# Fitting an antibody to an Imm33 domain

How can an antibody cover exposed hydrophobic side chains without stranding the polar groups between them? This site on an Imm33 domain-containing immunity protein from Bacillota mixes leucine, isoleucine and phenylalanine with asparagine, serine and lysine. The first group offers surfaces for packing, while the second needs partners to replace any water it loses.

Target sequence: MKTSSGLGGSVVSNNILKNIGDLKWCIKEEPVNDLDNGWRFLSDIDTEEFLANASNMSVCDWGTIIEIEPAIINIFDMPIGTDITLLSENNKKYFVYTDSGEKVVF

Starting antibody Fv: VH: QITLKESGPTLVKPTQTLTLTCTFSGFSVDDPLIVASWIRQPPGKALEWLASIDYFDYKDNNPSLKSRLTVTKDTSKNQVVLTMTNMDPVDTATYYCARTNLDYYSKEDIFVWGQGTLVTVSS VL: DIQMTQSPSSLSTSVGDRVTITCRASQGIYKGVAWYQQKPGKAPKLLIYAASNLQSGVASRFSGSGSGTDFTFTISSLQPEDVATYFCQQIYNPTGTFGQGTKLEIK

A model of the two together, with the target as the first chain:
Amino acid sequence: MKTSSGLGGSVVSNNILKNIGDLKWCIKEEPVNDLDNGWRFLSDIDTEEFLANASNMSVCDWGTIIEIEPAIINIFDMPIGTDITLLSENNKKYFVYTDSGEKVVF
Amino acid sequence: QITLKESGPTLVKPTQTLTLTCTFSGFSVDDPLIVASWIRQPPGKALEWLASIDYFDYKDNNPSLKSRLTVTKDTSKNQVVLTMTNMDPVDTATYYCARTNLDYYSKEDIFVWGQGTLVTVSS
Amino acid sequence: DIQMTQSPSSLSTSVGDRVTITCRASQGIYKGVAWYQQKPGKAPKLLIYAASNLQSGVASRFSGSGSGTDFTFTISSLQPEDVATYFCQQIYNPTGTFGQGTKLEIK
């Protein structure tokens, strides 16, 4: 796996890569190998049926995902178990914790 | 400079197994964001997707043909191989291989098709 | 499985005219459509991806729009070299179903 700056690879919805849907959910899980940084990125249009098909997901380096959605630039070091949602108001993007709705502050 | 070339028999008899090979040039099939696909087009008819294989060897087959199709990848030869069993005259078509770059933001050749090869199924 | 219904099946019009071709998906696919041009004896050429994005090197007279189930492909001013068959494809799921195609001819 090739990574920019050695930050590992993330699992990402193909809807994000294909510019069909927008990055919405960011979940950090236990890495499954040394190349896995633990981050999972899902789009605003991903259904349960869509996510059940492994062919709809890819592994991408951190740099590729930042080029697509720069808002994630500061989340890398958040702890395992992080579950956050990307929101947009007045063209300003910010994260909230998915279960509480509290704003993530960097 | 990315090219795909289909090769294999142009005439098969009914019930025989068709094996087609797609050779990639100017690009490696062993790339995490690349999906290889097979598509066919009967003369004068619509395009029909057949099968695909990704970097992790996840395979998707057209459900109406799934038991007849096998797709495999040979990274050492930079090739993808389609096997289609029990050929019938209705399978006469031009067969294309294609490569998709899953990162549409790259703006490079996102979808690249081979020239196609006509396969005729006849006694 | 996602079906793509394309219309019209054929179209004959004049150089300089606006051409409109439509595709309808059997379920919502958001922006998950691509449009291709195919000339006789040739492989299809990608024109539009993700409903409205023009592929690099493709003339600006070609455009696409739509979201959900209804999609439109437009040639703003038909040129002689645009005589071809045009196809839509759903690109939302890996199974990549195609529309039936539209033959475009010049009167």
């Amino acid at each position: 796996m090739k990574t920019s700056s050695g930050l590992g690879g993330s699992v990402v919805s193909n809807n994000i890569l294909k510019n069909i849907g927008d990055l919405k959910w960011c979940i950090k899980e236990e890495p499954v190998n040394d190349l896995d940084n633990g981050w999972r990125f899902l789009s605003d249009i991903d259904t349960e049926e869509f996510l059940a098909n492994a062919s709809n997901m890819s592994v991408c380096d951190w740099g590729t995902i930042i080029e697509i959605e720069p808002a994630i630039i500061n989340i890398f070091d958040m702890p395992i178990g992080t579950d956050i949602t990307l929101l947009s108001e007045n063209n300003k993007k910010y994260f909230v914790y998915t279960d509480s709705g509290e704003k993530v502050v960097f | 400079q990315i090219t795909l070339k289909e090769s294999g028999p142009t005439l098969v008899k009914p019930t025989q197994t068709l094996t087609l090979t797609c050779t990639f040039s100017g690009f490696s099939v062993d790339d995490p964001l690349i999906v290889a696909s097979w598509i066919r087009q009967p003369p004068g008819k619509a395009l029909e997707w057949l099968a695909s294989i990704d970097y992790f060897d996840y395979k998707d087959n057209n459900p109406s043909l799934k038991s007849r199709l096998t797709v495999t990848k040979d990274t050492s030869k930079n090739q993808v191989v389609l096997t289609m069993t029990n050929m019938d005259p209705v399978d006469t078509a031009t067969y294309y291989c294609a490569r998709t770059n899953l990162d549409y933001y790259s703006k490079e050749d996102i979808f690249v098709w081979g020239q196609g090869t006509l396969v005729t199924v006849s006694s | 499985d996602i079906q793509m219904t394309q219309s019209p099946s054929s179209l004959s019009t004049s150089v300089g005219d606006r051409v409109t071709i439509t595709c309808r998906a059997s379920q919502g696919i958001y922006k998950g459509v691509a449009w291709y041009q195919q000339k006789p004896g040739k492989a299809p050429k990608l024109l539009i991806y993700a409903a409205s994005n023009l592929q690099s090197g493709v003339a600006s007279r070609f455009s696409g729009s739509g979201s959900g189930t209804d999609f439109t492909f437009t040639i703003s001013s038909l040129q002689p070299e645009d005589v071809a068959t045009y196809f839509c494809q759903q690109i939302y799921n890996p199974t990549g179903t195609f529309g039936q195609g539209t033959k475009l001819e010049i009167k």

All structures and binding outcomes here are computed, and none has been checked by experiment. Residues are numbered sequentially along each chain, and those marked heavy or light belong to the antibody. Each trial alters the parent sequence, meaning the best design so far, which changes only when a variant outranks it.

## The loops facing target Ser55 and Ile45

Problem 1. What does light P94Y do in CDR-L3?

Solution. It is predicted to diminish binding sharply. Light Pro94 rests against target Ser55, whereas the tyrosine variant cannot be placed reliably on the target. Proline is compact and restricts the backbone, so the loop may need its shape, its size or both.

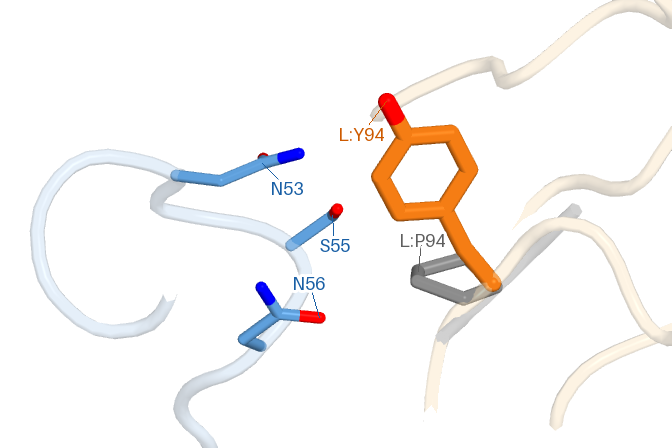
Light P94Y near target Asn53, Ser55 and Asn56, with the old side chain gray, the new one orange and target residues blue. Dashes in these pictures mark polar contacts in a single prediction; the text goes by what most predictions agree on, which may be fewer bonds.

Problem 2. How does heavy D60S fare in CDR-H2?

Solution. The variant is inferior by the score. Heavy Asp60 forms a hydrogen bond with target Ser55, which the replacement only grazes. Serine can form hydrogen bonds too, but is probably too short to do so here.

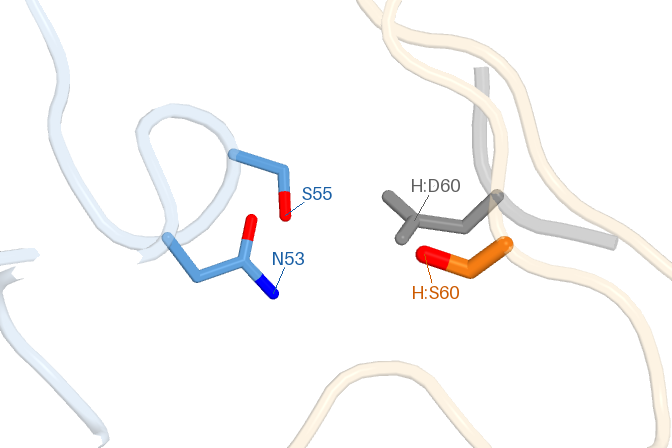
Heavy D60S beside target Asn53 and Ser55.

Problem 3. What follows from light Y30M in CDR-L1?

Solution. It comes out far behind in the prediction. Light Tyr30 lies against target Ile45, and with methionine the binding arrangement becomes uncertain. A flexible chain may be a poor substitute for a broad, rigid ring.

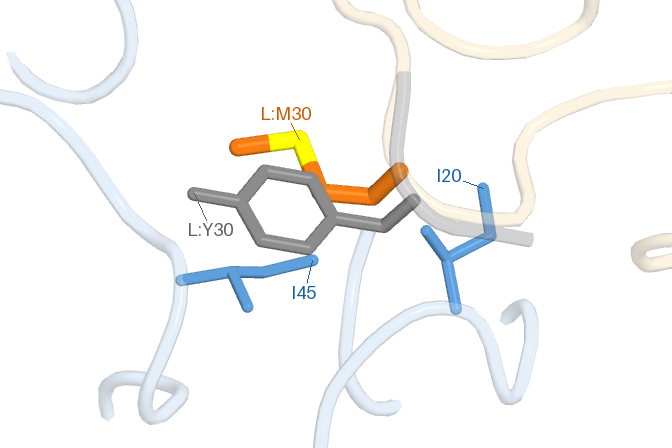
Light Y30M with target Ile20 and Ile45.

Problem 4. How does a branched side chain, light Y30L, compare with the parent sequence?

Solution. Leucine is far inferior by the score. The packing of light Tyr30 on target Ile45 again gives way to an unreliable model. Together, these trials suggest that hydrophobicity alone is insufficient, though they do not separate tyrosine's ring from its hydroxyl.

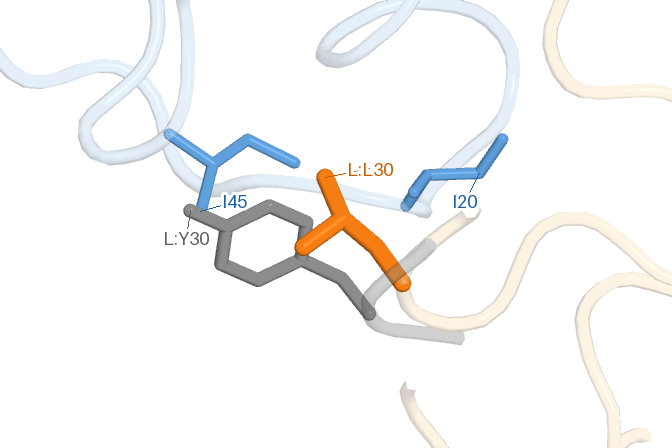
Light Y30L with target Ile20 and Ile45.

## CDR-H3 and the neighboring light chain loops

Problem 5. What happens when heavy Y105L in CDR-H3 accompanies light P94H?

Solution. Predicted binding diminishes greatly. In the parent sequence, heavy Tyr105 packs against target Leu17, Asn19 and Ile68 and hydrogen-bonds to Asn19, while light Pro94 meets target Ser55. The variant has no dependable placement, and this trial cannot divide the loss between the substitutions.

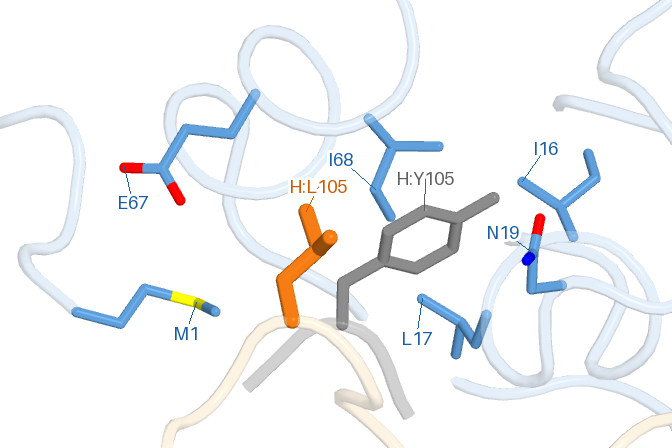
Heavy Y105L among target Leu17, Asn19 and Ile68.

Problem 6. What comes of pairing light G32M in CDR-L1 with light N93Q in CDR-L3?

Solution. The pair falls far behind in the prediction. Light Gly32 only brushes target Ile20, as light Asn93 does target Phe50 and Asn56. Both replacements are larger and might crowd the interface, but the modeled complex is too uncertain to implicate either.

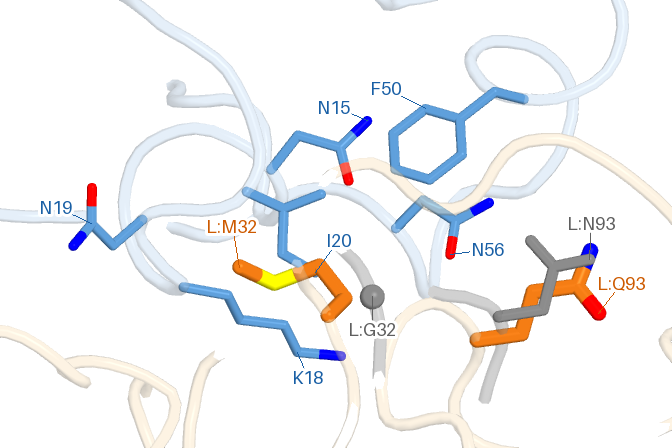
Light G32M and N93Q laid onto the parent's pose, near target Ile20, Phe50 and Asn56.

Problem 7. Where do heavy D30S in CDR-H1 and heavy Y105R leave the design?

Solution. It is about level by the score, so the parent sequence stays. Heavy position 30 has no stable target contact before or after. Heavy Arg105 keeps the packing on target Ile68 but loses tyrosine's contacts with Leu17 and Asn19. Those may be dispensable, unless the other substitution compensates.

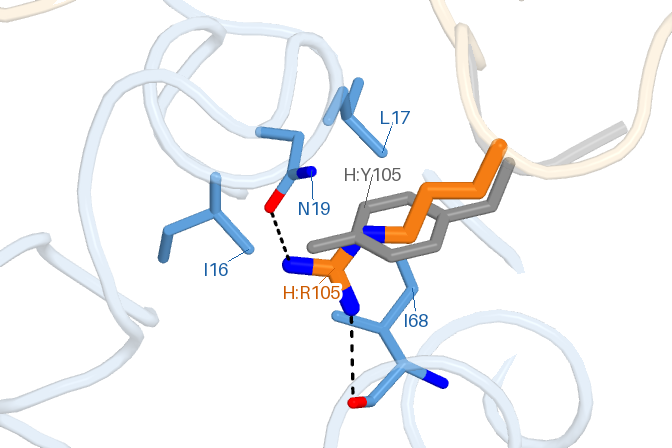
Heavy Y105R with target Leu17, Asn19 and Ile68.

Problem 8. What is the effect of a larger ring in CDR-H3, heavy Y104W?

Solution. Binding is predicted to diminish steeply. Heavy Tyr104 lies along target Lys18, and its backbone hydrogen-bonds to that of target Leu17. Tryptophan yields no trustworthy arrangement, perhaps because its bulk cannot fit where the backbones approach so closely.

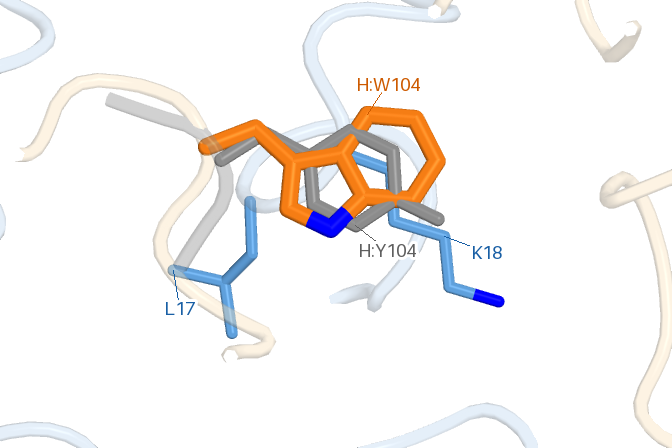
Heavy Y104W beside target Leu17 and Lys18.

Problem 9. How does CDR-H3 respond to the charge reversal heavy D103K?

Solution. The variant comes out far behind in the prediction. Heavy Asp103 only skims target Leu17, Thr64 and Ile68, yet with lysine the antibody's placement becomes doubtful. Such faint contacts do not explain the loss.

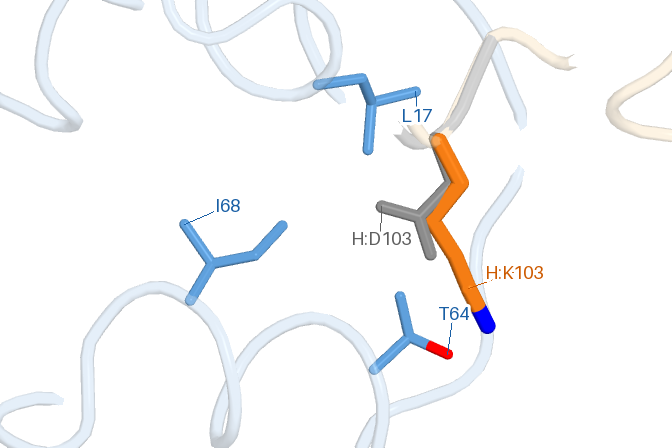
Heavy D103K near target Leu17, Thr64 and Ile68.

Problem 10. What does a small amide, heavy Y105N, do?

Solution. Predicted binding is essentially unchanged, and the parent sequence keeps tyrosine. Heavy Asn105 still hydrogen-bonds to target Asn19 and packs against Ile68, although it no longer leans on Leu17. An aromatic ring therefore seems optional here.

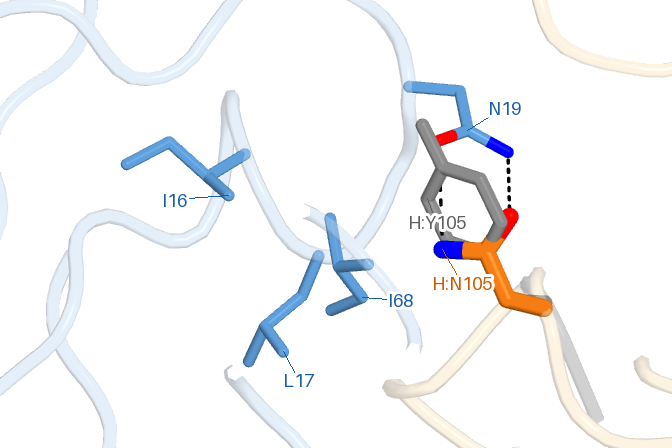
Heavy Y105N with target Leu17, Asn19 and Ile68.

## CDR-H2 and the light chain flank

Problem 11. How does heavy F56L fare in CDR-H2?

Solution. It is predicted to boost binding and enters the parent sequence. Heavy Phe56 packs against target Val59, which leucine hardly reaches. However, heavy Tyr55 gains a hydrogen bond to the backbone of target Val59, and light Ala50 settles against target Asn19, while heavy Leu33 loses its packing on target Cys60. The smaller side chain may let the antibody seat itself more favorably.

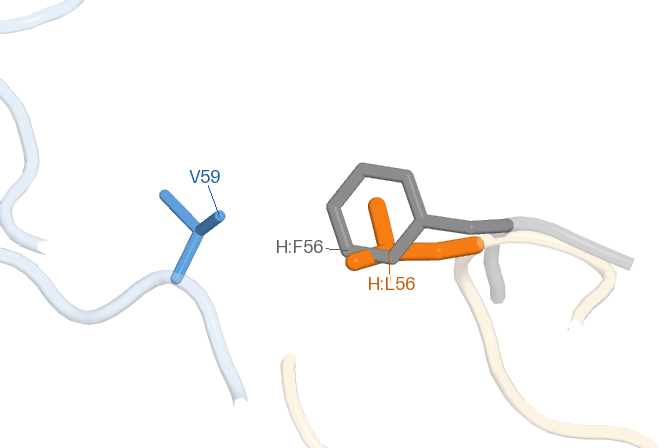
Heavy F56L beside target Val59.

Problem 12. What does light K31S in CDR-L1 do to this new parent sequence?

Solution. The result is far inferior by the score. Light Lys31 packs against target Ile20, while the serine variant has no well-defined position on the target. Lysine's long hydrocarbon stem probably provides a surface that serine cannot.

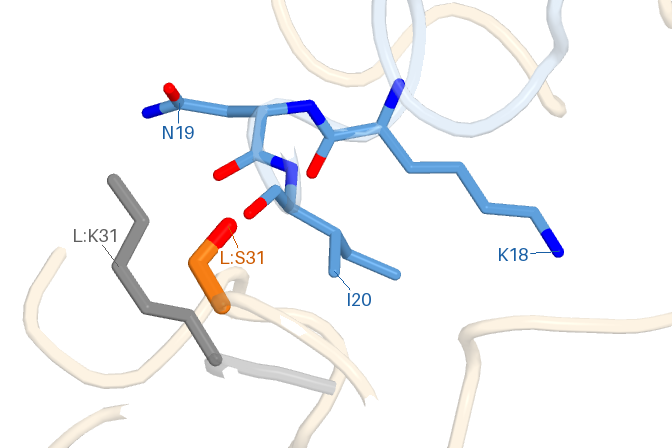
Light K31S laid onto the parent's pose, near target Lys18, Asn19 and Ile20.

Problem 13. What happens with heavy D103I and light Y92F together?

Solution. They are predicted to diminish binding greatly. Heavy Asp103 has only glancing contacts, and light Tyr92 in CDR-L3 rests on target Phe50. Both substitutions remove polar groups, but the variant's contacts cannot be modeled with confidence, and neither change is tested alone.

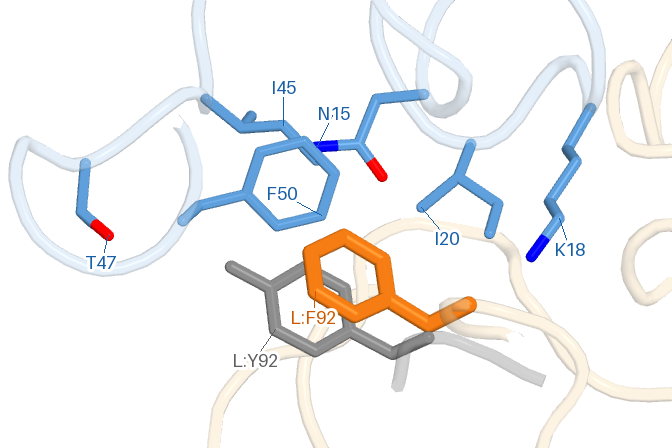
Light Y92F laid onto the parent's pose, near target Lys18, Ile45 and Phe50.

Problem 14. What follows from heavy Y58L in CDR-H2 with light Q55A in CDR-L2?

Solution. The pair comes out ahead in the prediction, and both are carried forward. Heavy Leu58 packs against target Ala54 as tyrosine does, and light position 55 has no lasting target contact in either form. Light Pro94 also regains the packing on target Ser55 seen in the starting design. The fit may have adjusted, but neither substitution can take individual credit.

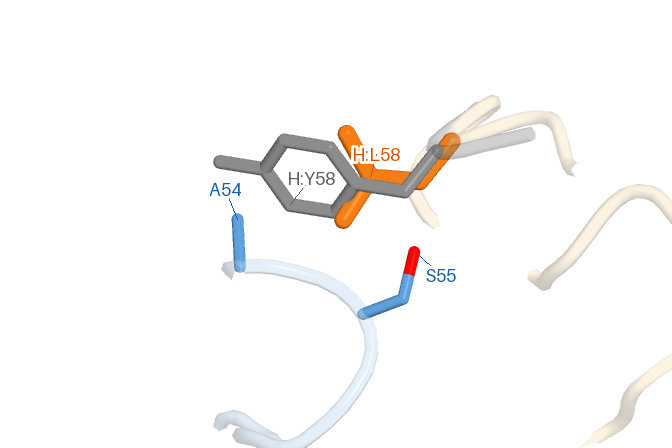
Heavy Y58L beside target Ala54 and Ser55.

Problem 15. How does an aromatic substitution, heavy D60Y, compare?

Solution. By the score, it is far inferior. Packing replaces the hydrogen bond to target Ser55, and heavy Leu58 loses its hold on target Ala54. Since serine also forfeits that bond and falls behind, this position appears to favor aspartate's particular reach and hydrogen bonding.

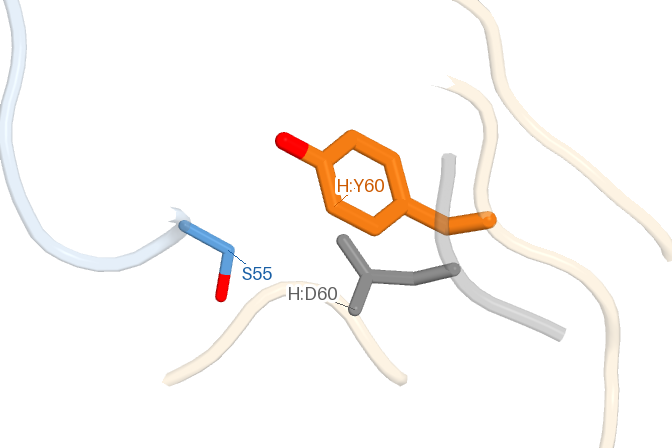
Heavy D60Y beside target Ser55.

## CDR-H3 around target Lys18

Problem 16. What does an acidic side chain, heavy Y104D, do?

Solution. It lands far behind in the prediction. Heavy Asp104 keeps the backbone bond to target Leu17 and packs against Lys18 and Asn19. Heavy Leu33, heavy Leu102 and light Ile91 gain packing on target Cys60, Asn14 and Ile20 respectively, while heavy Tyr105 loses it on target Leu17. The added contacts evidently do not compensate. With tryptophan also disfavored, tyrosine's size and shape seem to matter.

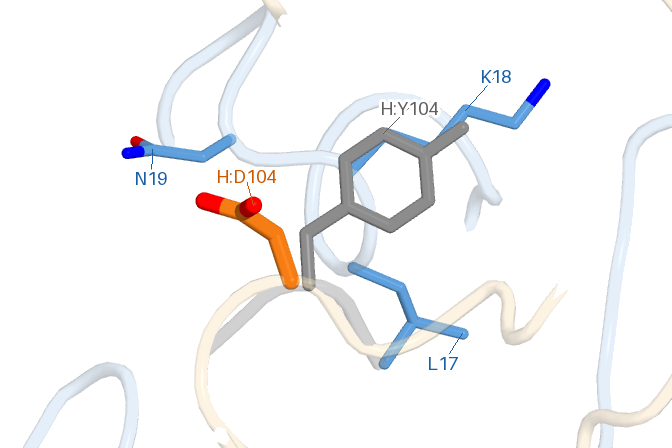
Heavy Y104D with target Leu17, Lys18 and Asn19.

Problem 17. How does heavy Y105L fare on its own?

Solution. It is predicted to diminish binding. Leucine keeps the packing on target Ile68 but loses the contacts with Leu17 and Asn19, while heavy Leu33 returns to target Cys60. Arginine loses the same contacts without an evident penalty, albeit alongside another substitution in an earlier parent sequence. The preference may thus be for a polar group, which tyrosine, asparagine and arginine share, more than for a specific bond.

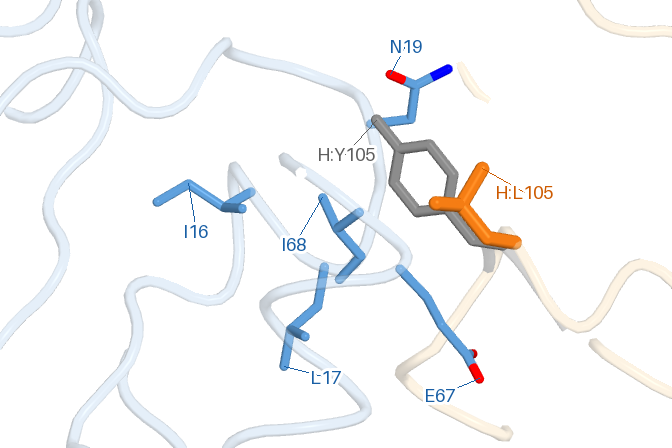
Heavy Y105L among target Leu17, Asn19 and Ile68.

Problem 18. What does an acidic side chain do earlier in CDR-H3, as heavy T100E?

Solution. The variant is superior by the score and is kept. Heavy Thr100 makes no consistent contact with the target, whereas glutamate forms a salt bridge with target Lys18. Its length and negative charge probably let it reach and complement the lysine's positive tip.

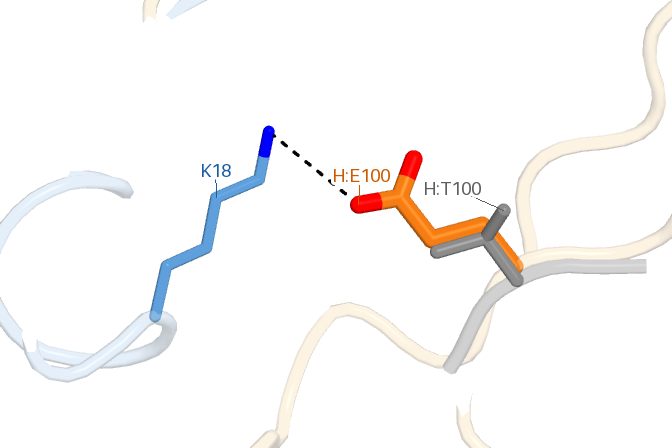
Heavy T100E beside target Lys18.

## The whole interface

The best design overall carries heavy F56L, Y58L and T100E with light Q55A. It comes out far ahead of the starting design in the prediction, and its interface is modeled with confidence.

Its sequence: VH: QITLKESGPTLVKPTQTLTLTCTFSGFSVDDPLIVASWIRQPPGKALEWLASIDYLDLKDNNPSLKSRLTVTKDTSKNQVVLTMTNMDPVDTATYYCARENLDYYSKEDIFVWGQGTLVTVSS VL: DIQMTQSPSSLSTSVGDRVTITCRASQGIYKGVAWYQQKPGKAPKLLIYAASNLASGVASRFSGSGSGTDFTFTISSLQPEDVATYFCQQIYNPTGTFGQGTKLEIK

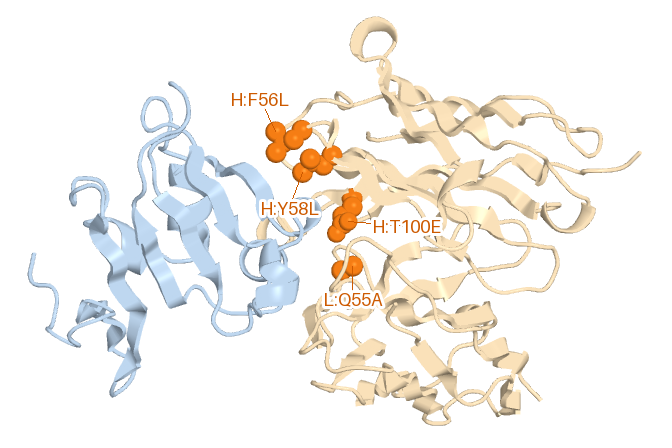
The final complex, with the target pale blue, the antibody pale orange and side chains that differ from the start as orange spheres.

The predictions favor a binder that surrounds target Lys18, with heavy Glu100 pairing with its charge, heavy Tyr104 packing alongside and the backbone of light Ile91 supplying a hydrogen bond. Nearby, heavy position 105 appears to want a polar side chain that reaches target Ile68.

On the light chain, they favor Tyr30 against target Ile45, the long Lys31 against target Ile20 and the compact Pro94 against target Ser55. Light Tyr92 covers target Phe50, though its contribution is not isolated. In CDR-H2, they favor hydrogen bonds from heavy Asp60 to target Ser55 and from heavy Tyr55 to the backbone of target Val59, with leucine preferred over phenylalanine at heavy position 56 and accommodated at 58.

The predictions argue against methionine or leucine at light position 30, serine at light 31 and a bulky ring at light 94. They also disfavor leucine at heavy 105 and every tested replacement of heavy Asp60, Asp103 or Tyr104, even though Asp103 scarcely meets the target.